Student: The target is a bacterial DUF4286 domain-containing protein: MVTYEITATVRADLCEAYERYMCERHIPDLLKTGSFAGASFSRSAPGRYRVRYEAHDRAALDRYLAEHAPRLRRHMSEMFPEGVELTREEWSVLALWPSSGP

The starting antibody Fv, numbered sequentially along its heavy (H:) and light (L:) chains, is: VH: QVQLQESGPGLVKPSETLSLTCTVSGGLDDNYRWSWIRQPPGKGLEWIGYITISGITNYNPSLKSRVTISVDTAKNQFSLNLNSVTAADTAVYYCARGPIRSDDDDDDSPGGGVWGQGTPVTVSS VL: DIVMTQSPLSLPVTPGEPASMSCRSSQSLDSPDTLILLDWYLQKPGQSPQLLIYLVSKRASGVSDRFSGSGSGTNFTLKISRVEAEDVGVYYCMQSLKGRYTFGPGTKVDIK

Predicted starting complex, target first:
Amino acid sequence: MVTYEITATVRADLCEAYERYMCERHIPDLLKTGSFAGASFSRSAPGRYRVRYEAHDRAALDRYLAEHAPRLRRHMSEMFPEGVELTREEWSVLALWPSSGP
Amino acid sequence: QVQLQESGPGLVKPSETLSLTCTVSGGLDDNYRWSWIRQPPGKGLEWIGYITISGITNYNPSLKSRVTISVDTAKNQFSLNLNSVTAADTAVYYCARGPIRSDDDDDDSPGGGVWGQGTPVTVSS
Amino acid sequence: DIVMTQSPLSLPVTPGEPASMSCRSSQSLDSPDTLILLDWYLQKPGQSPQLLIYLVSKRASGVSDRFSGSGSGTNFTLKISRVEAEDVGVYYCMQSLKGRYTFGPGTKVDIK
């Protein structure tokens, strides 16, 4: 499994708009590309966010990065010309320890 | 077809607030920036700022301390407030719609460059 | 902020002949994502500005193919292949990098 993870630092006055845009527009549009099985959108502190996308496989992530990411990144940067700082990482999952449940 | 129409007083006293409204036939849309631009008599165009329907604003740095742009989606309107006006703020004021350009594909551009007819505003005692 | 300049400020033209004008930015408008946010507007006498060219070279809907735009970096050109009487007015270039908009001072096109 490969995950694609984006961390965002967002200026305080933009947080409400950023959360709405991510939930209503950006994440849904990214999932429509077909490369990902799901996403989680999380906040660790005011103005600190992470989106974790679960790519179907490495080839699916590479296809997304080549064919769709430039358009989706431009839309984000034009919607938020300033006040949103992003870092992007790709993770190969080496192992998974699911709990036996409750 | 989208049409933009400015409205508001044509005369404002110095030190008061200039308030203008743009009414958008065809509705507001989150694919666009909704802008105010002005043109002093015999001079060029000066961008004032924009708003998106999600409330994201950007203002000309030279004016930002005096400018507020707001949107009313229920009325299909966006508005300009310019505080503490002087004679230097005398101009024709335009509202305009511009696309958020995210696509380098040239097949179709979202509707671009739609401007109102402009409304003259004079700042005088 | 990015300063835009235009040359010439006044351009007398003869109908049927070509015309050319330039726009220069104080810093490069190139970007890593290859979009160059440079537009051209025409303001005819007594009218609101109308979009002619966007993204350097793309004609707006309904704009004659007599108009063409080109350029990159800091230097941009608008050409009219054959001037017509209705082309009279002031031509503005405009940049919109990072959501901040700057117009050039305009080139006034008039019939000789």

Tutor: Every structure and effect here comes from computational prediction, not measurement.

Student: Would D to Y at position L:33 bind better or worse than the starting reference?

Tutor: Far worse, by prediction. L:D33 lies against the target's R74, and the variant has no reliable pose. Losing a negative charge beside arginine may hurt.

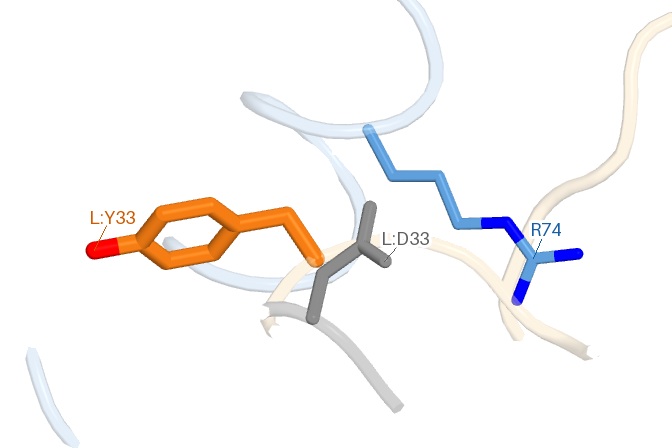
D to Y at L:33 near R74, with the old side chain gray, the new orange and target residues blue. Each close-up shows one of several predicted models, with close polar atoms joined by dashes; the description keeps to bonds found in a majority of the models.

Student: Do D to V at H:30, R to K at H:101, S to T at H:102 and D to E at H:103 disrupt association?

Tutor: Yes, severely in the model, leaving the pose uncertain. Valine cannot keep H:D30's salt bridge to target R25, though the other substitutions, near target R71, R74, H75 and E78, could also contribute.

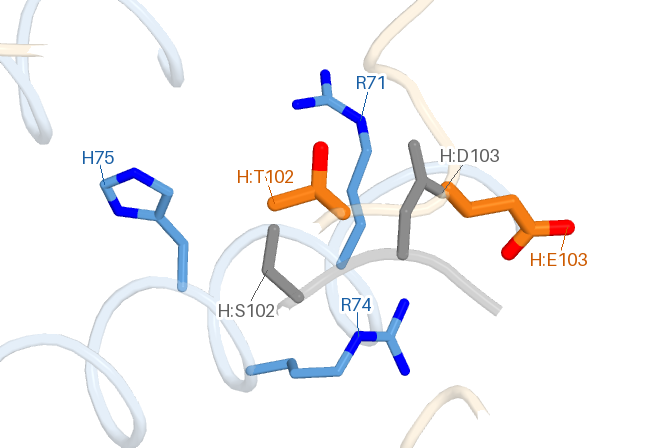
S to T at H:102 and D to E at H:103, with R71, R74 and H75.

Student: With S to D at H:102, is the complex more or less stable?

Tutor: Predicted less stable. Serine in this CDR-H3 position rests on target H75; aspartate also reaches R71 and R74, with a backbone hydrogen bond to R74. These added contacts don't explain the decline.

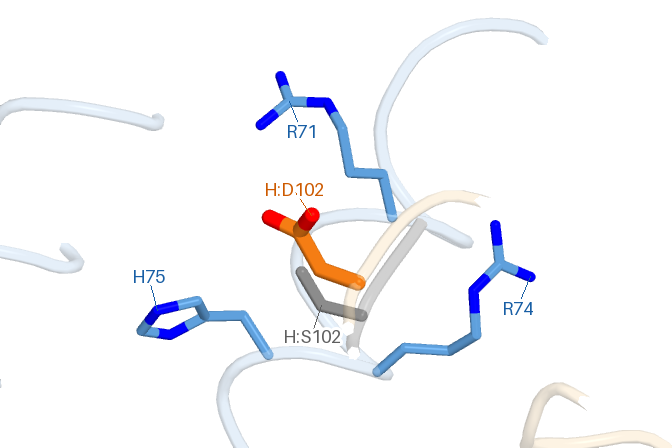
S to D at H:102, with R71, R74 and H75.

Student: Gain, loss or no change from D to N at H:30, R to K at H:33 and I to V at H:56?

Tutor: A large predicted loss, without a dependable pose. In the reference, H:D30 pairs with target R25, H:R33 grips E78 by side chain and backbone, and H:I56 covers A17, M79 and F80. Weakened charge pairing is a plausible cause.

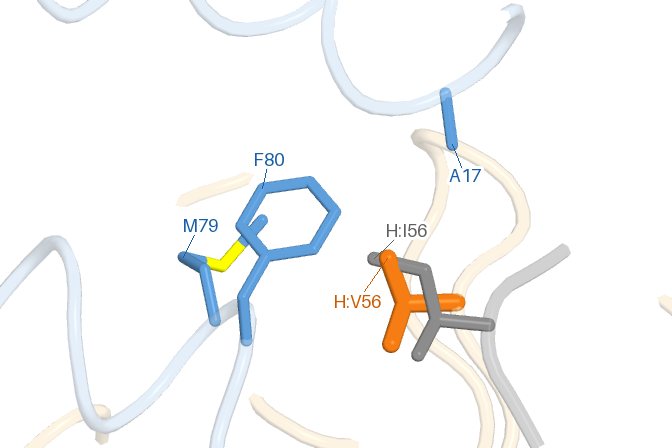
I to V at H:56, with A17, M79 and F80.

Student: Is binding better or worse with T to N at H:52, I to V at H:56, L to H at L:37 and R to P at L:100?

Tutor: Far worse, the model says, and it cannot place the antibody confidently. H:T52 and L:L37 only graze the target, so I suspect proline, which removes L:R100's salt bridge to target E82.

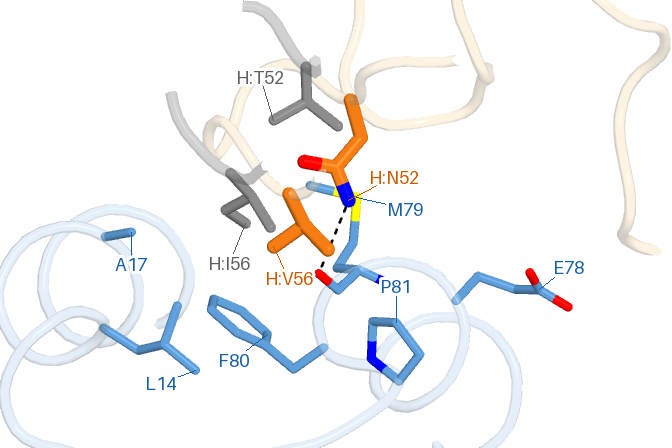
I to V at H:56 and T to N at H:52, near M79 and F80.

Student: Do R to K at H:33, I to L at H:56 and D to T at L:33 disrupt association?

Tutor: Yes, heavy disruption is predicted, with no trustworthy pose. Lysine may not reproduce arginine's double hold on target E78, but the contacts at F80 and R74 are also at stake.

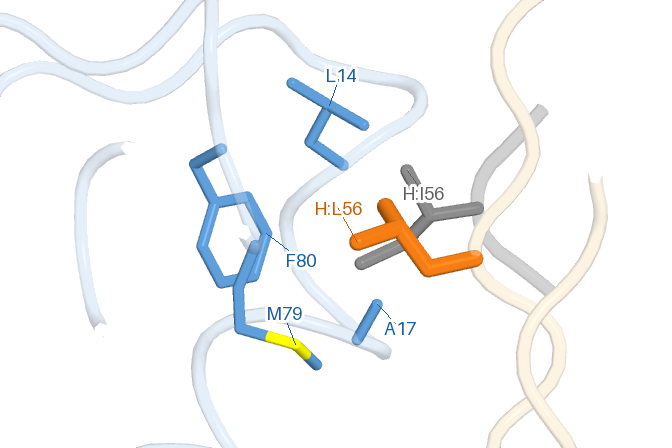
I to L at H:56, with A17, M79 and F80.

Student: More or less stable with N to Y at H:31, I to L at H:56 and G to K at L:99?

Tutor: Much less stable computationally, with the pose unresolved. H:N31 hydrogen-bonds to target R25 and L:G99 skims P81; larger residues might crowd either spot.

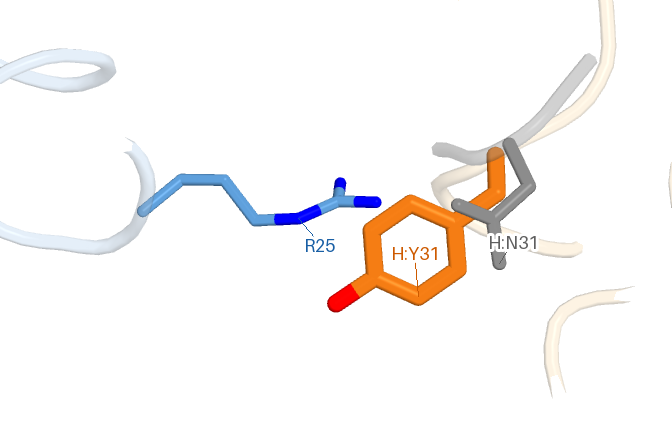
N to Y at H:31 near R25, overlaid on the reference pose.

Student: Gain or loss from S to W at H:102, D to E at H:107 and S to L at H:109?

Tutor: Essentially no predicted change. Tryptophan extends from target H75 to R71 and R74, but H:I100 loses M79, perhaps cancelling the benefit. The other two make no lasting contact.

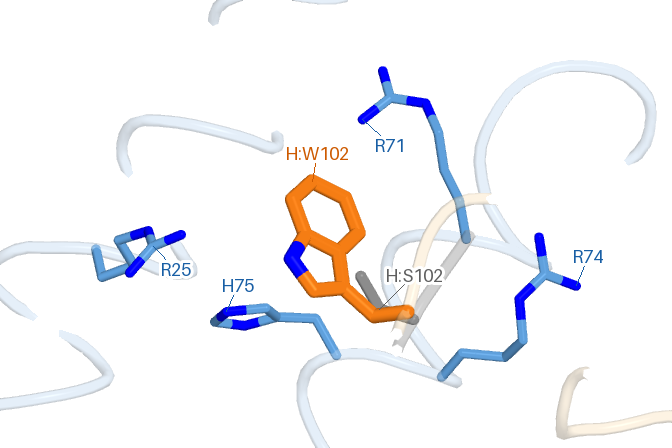
S to W at H:102, with R71, R74 and H75.

Student: Would R to Y at H:101 bind better or worse?

Tutor: Worse than the reference, as modelled. Arginine brushes target E78, and tyrosine brushes E78 and R74. Such faint contacts explain little.

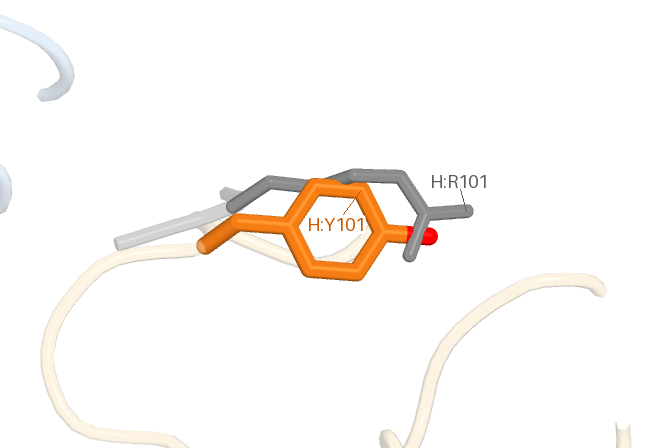
R to Y at H:101, with no target residue close enough to draw.

Student: Does I to W at H:56 disrupt association?

Tutor: Yes, strongly by prediction, and no convincing pose remains. Isoleucine sits on target A17, M79 and F80, where tryptophan is probably too bulky.

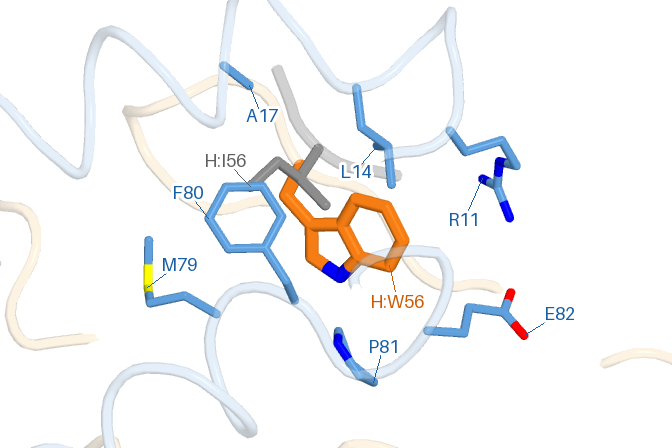
I to W at H:56, with A17, M79 and F80.

Student: More or less stable with S to I at H:54, I to V at H:56 and S to V at H:102?

Tutor: Predicted more stable, so this becomes the reference. Serine in CDR-H2 hardly reached target A17 and R20; H:I54 nestles against both, plus Y21, M79 and F80. H:V56 keeps F80, while H:V102 contacts R71 as well as H75. Covering the largely hydrophobic patch probably helps, though no substitution is isolated.

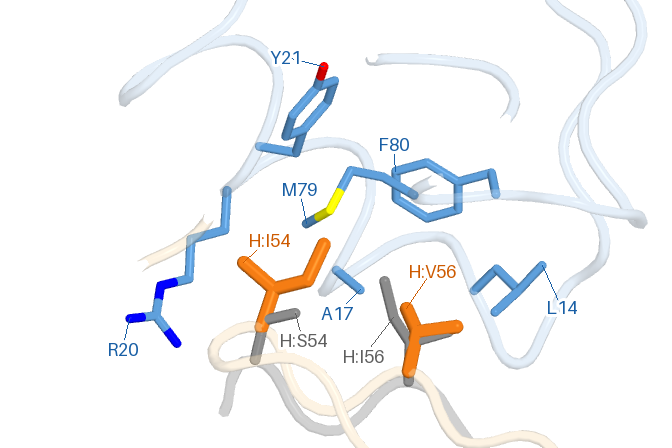
S to I at H:54 and I to V at H:56, with A17, Y21, M79 and F80.

Student: Gain or loss from R to H at H:33, I to K at H:100, R to I at H:101 and G to P at L:99?

Tutor: A large computed loss, with no credible pose. Histidine likely gives up the salt bridge to target E78, and lysine brings charge where H:I100 lay against H75, E78 and M79.

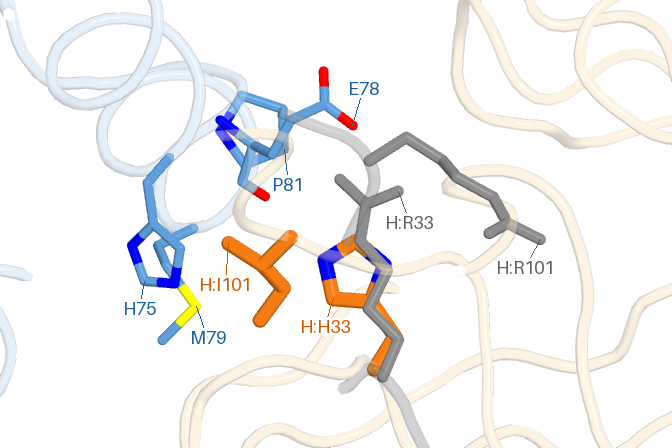
R to I at H:101 and R to H at H:33, overlaid on the reference pose near H75 and E78.

Student: Would N to D at H:31 bind better or worse?

Tutor: Better, by prediction, and it carries forward. The hydrogen bond to target R25 becomes a salt bridge, and aspartate also hydrogen-bonds to H75. H:D30 and H:R33 shed some contacts, but the added charge pairing apparently outweighs that.

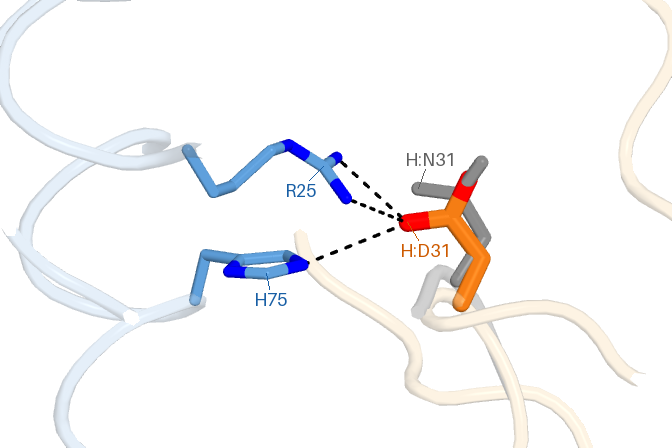
N to D at H:31, with R25 and H75.

Student: Do D to E at H:30, N to L at H:58, G to D at H:111 and S to K at L:31 disrupt association?

Tutor: No, association is predicted to improve, making this the reference. H:E30 preserves the bridge to target R25, and H:L58 leans on E82, which asparagine scarcely met. H:D103 gains R71, while H:T52 loses M79. H:D111 and L:K31 make no persistent contact, and the credit cannot be divided.

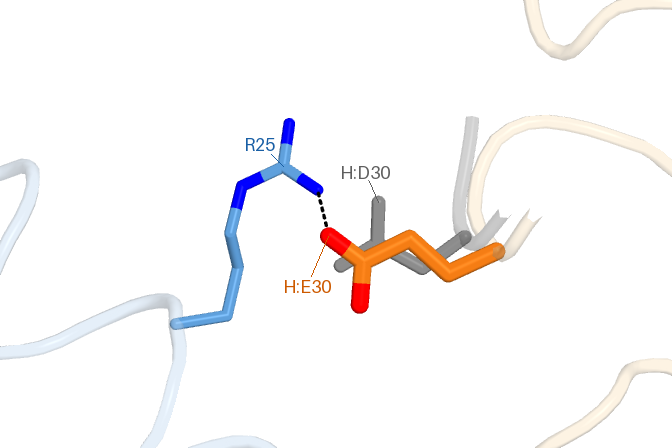
D to E at H:30, with R25.

Student: More or less stable with Y to N at H:50, L to V at H:58, L to Y at L:35 and G to P at L:99?

Tutor: Much less stable in the model. The pose shifts: L:35 moves from target R74 to P70 and R71, and H:58 from E82 to P81. H:R33 loses its bond to E78's backbone and H:I54 leaves A17, suggesting a poorer overall fit.

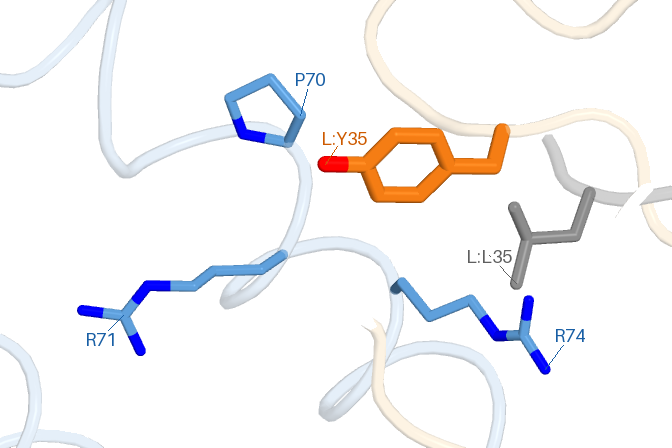
L to Y at L:35, with P70, R71 and R74.

Student: Gain or loss from I to V at H:54, D to L at L:33 and R to E at L:100?

Tutor: A steep predicted loss, leaving the pose in doubt. Glutamate would repel target E82, which arginine paired with. Valine also offers the hydrophobic patch less, and L:D33's backbone hydrogen bond with R74 may suffer.

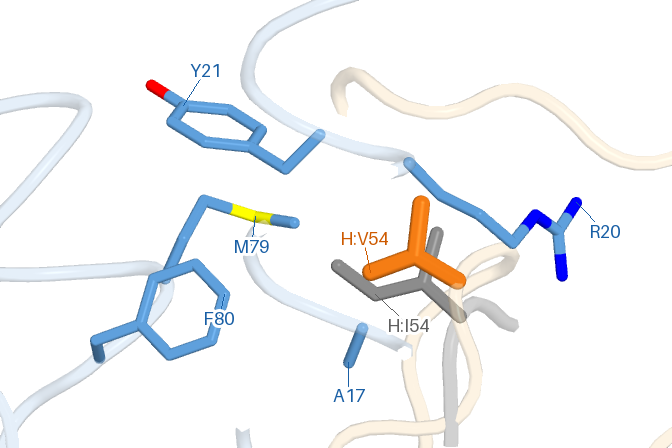
I to V at H:54, with A17, Y21, M79 and F80.

Student: Better or worse binding with I to T at H:54, I to V at H:100, V to L at H:102 and R to Y at L:100?

Tutor: Predicted far worse, with no settled pose. Threonine brings polarity to the patch around target F80, and tyrosine cannot form the E82 salt bridge; either might be responsible, as might the CDR-H3 changes.

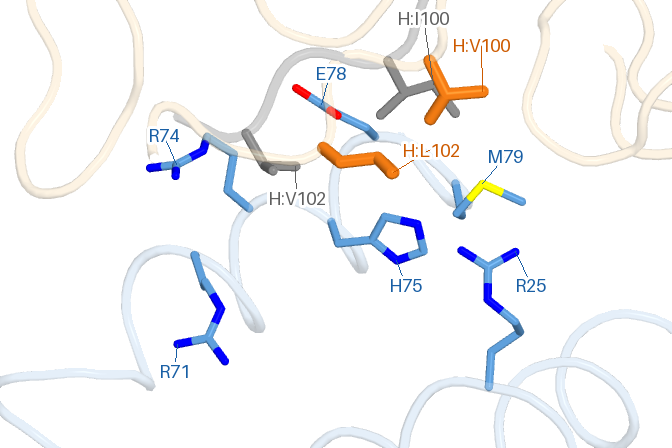
V to L at H:102 and I to V at H:100, near R74, H75 and M79.

Student: Do E to W at H:30, Y to K at H:50, V to H at H:102 and L to W at L:35 disrupt association?

Tutor: Yes, greatly, as computed. H:W30 spreads over target Y21, E24, R25 and M79 but sacrifices the salt bridge. H:H102 retains only glancing contacts, while H:K50 and L:W35 keep none steadily. The new packing seemingly cannot compensate.

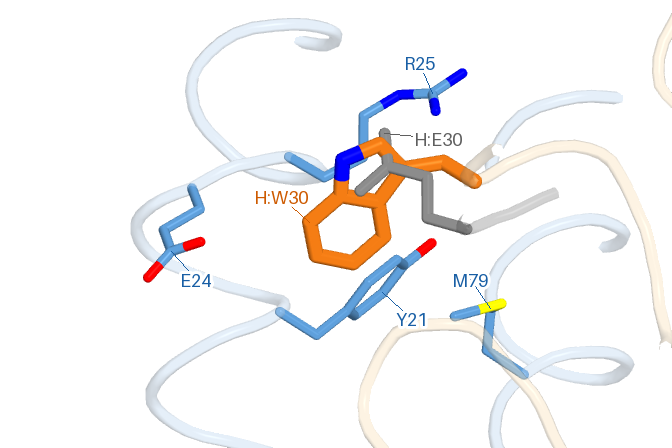
E to W at H:30, with Y21, E24, R25 and M79.

Student: Which design comes out best?

Tutor: The reference from the fourteenth step, with a confidently modelled interface and far better predicted binding than the start: VH: QVQLQESGPGLVKPSETLSLTCTVSGGLDEDYRWSWIRQPPGKGLEWIGYITIIGVTLYNPSLKSRVTISVDTAKNQFSLNLNSVTAADTAVYYCARGPIRVDDDDDDSPDGGVWGQGTPVTVSS VL: DIVMTQSPLSLPVTPGEPASMSCRSSQSLDKPDTLILLDWYLQKPGQSPQLLIYLVSKRASGVSDRFSGSGSGTNFTLKISRVEAEDVGVYYCMQSLKGRYTFGPGTKVDIK

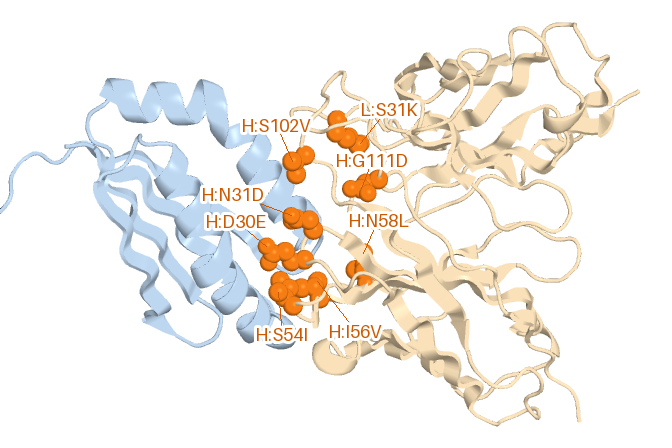
The final complex, target pale blue and binder pale orange, with changed side chains as orange spheres.

Student: What does this target want from a binder?

Tutor: The predictions favor acids at H:30 and H:31 facing target R25, and arginines at H:33 and L:100 facing E78 and E82. They favor aliphatic packing between these charges: H:I54 and H:V56 around F80, H:L58 against E82, H:I100 on E78 and M79, and H:V102 along R71, R74 and H75, with L:D33 and L:L35 beside R74.

They disfavor tryptophan at H:56, tyrosine at L:33 or H:101, and aspartate at H:102. Removing the salt bridges also looks costly, although that evidence comes only from combined substitutions.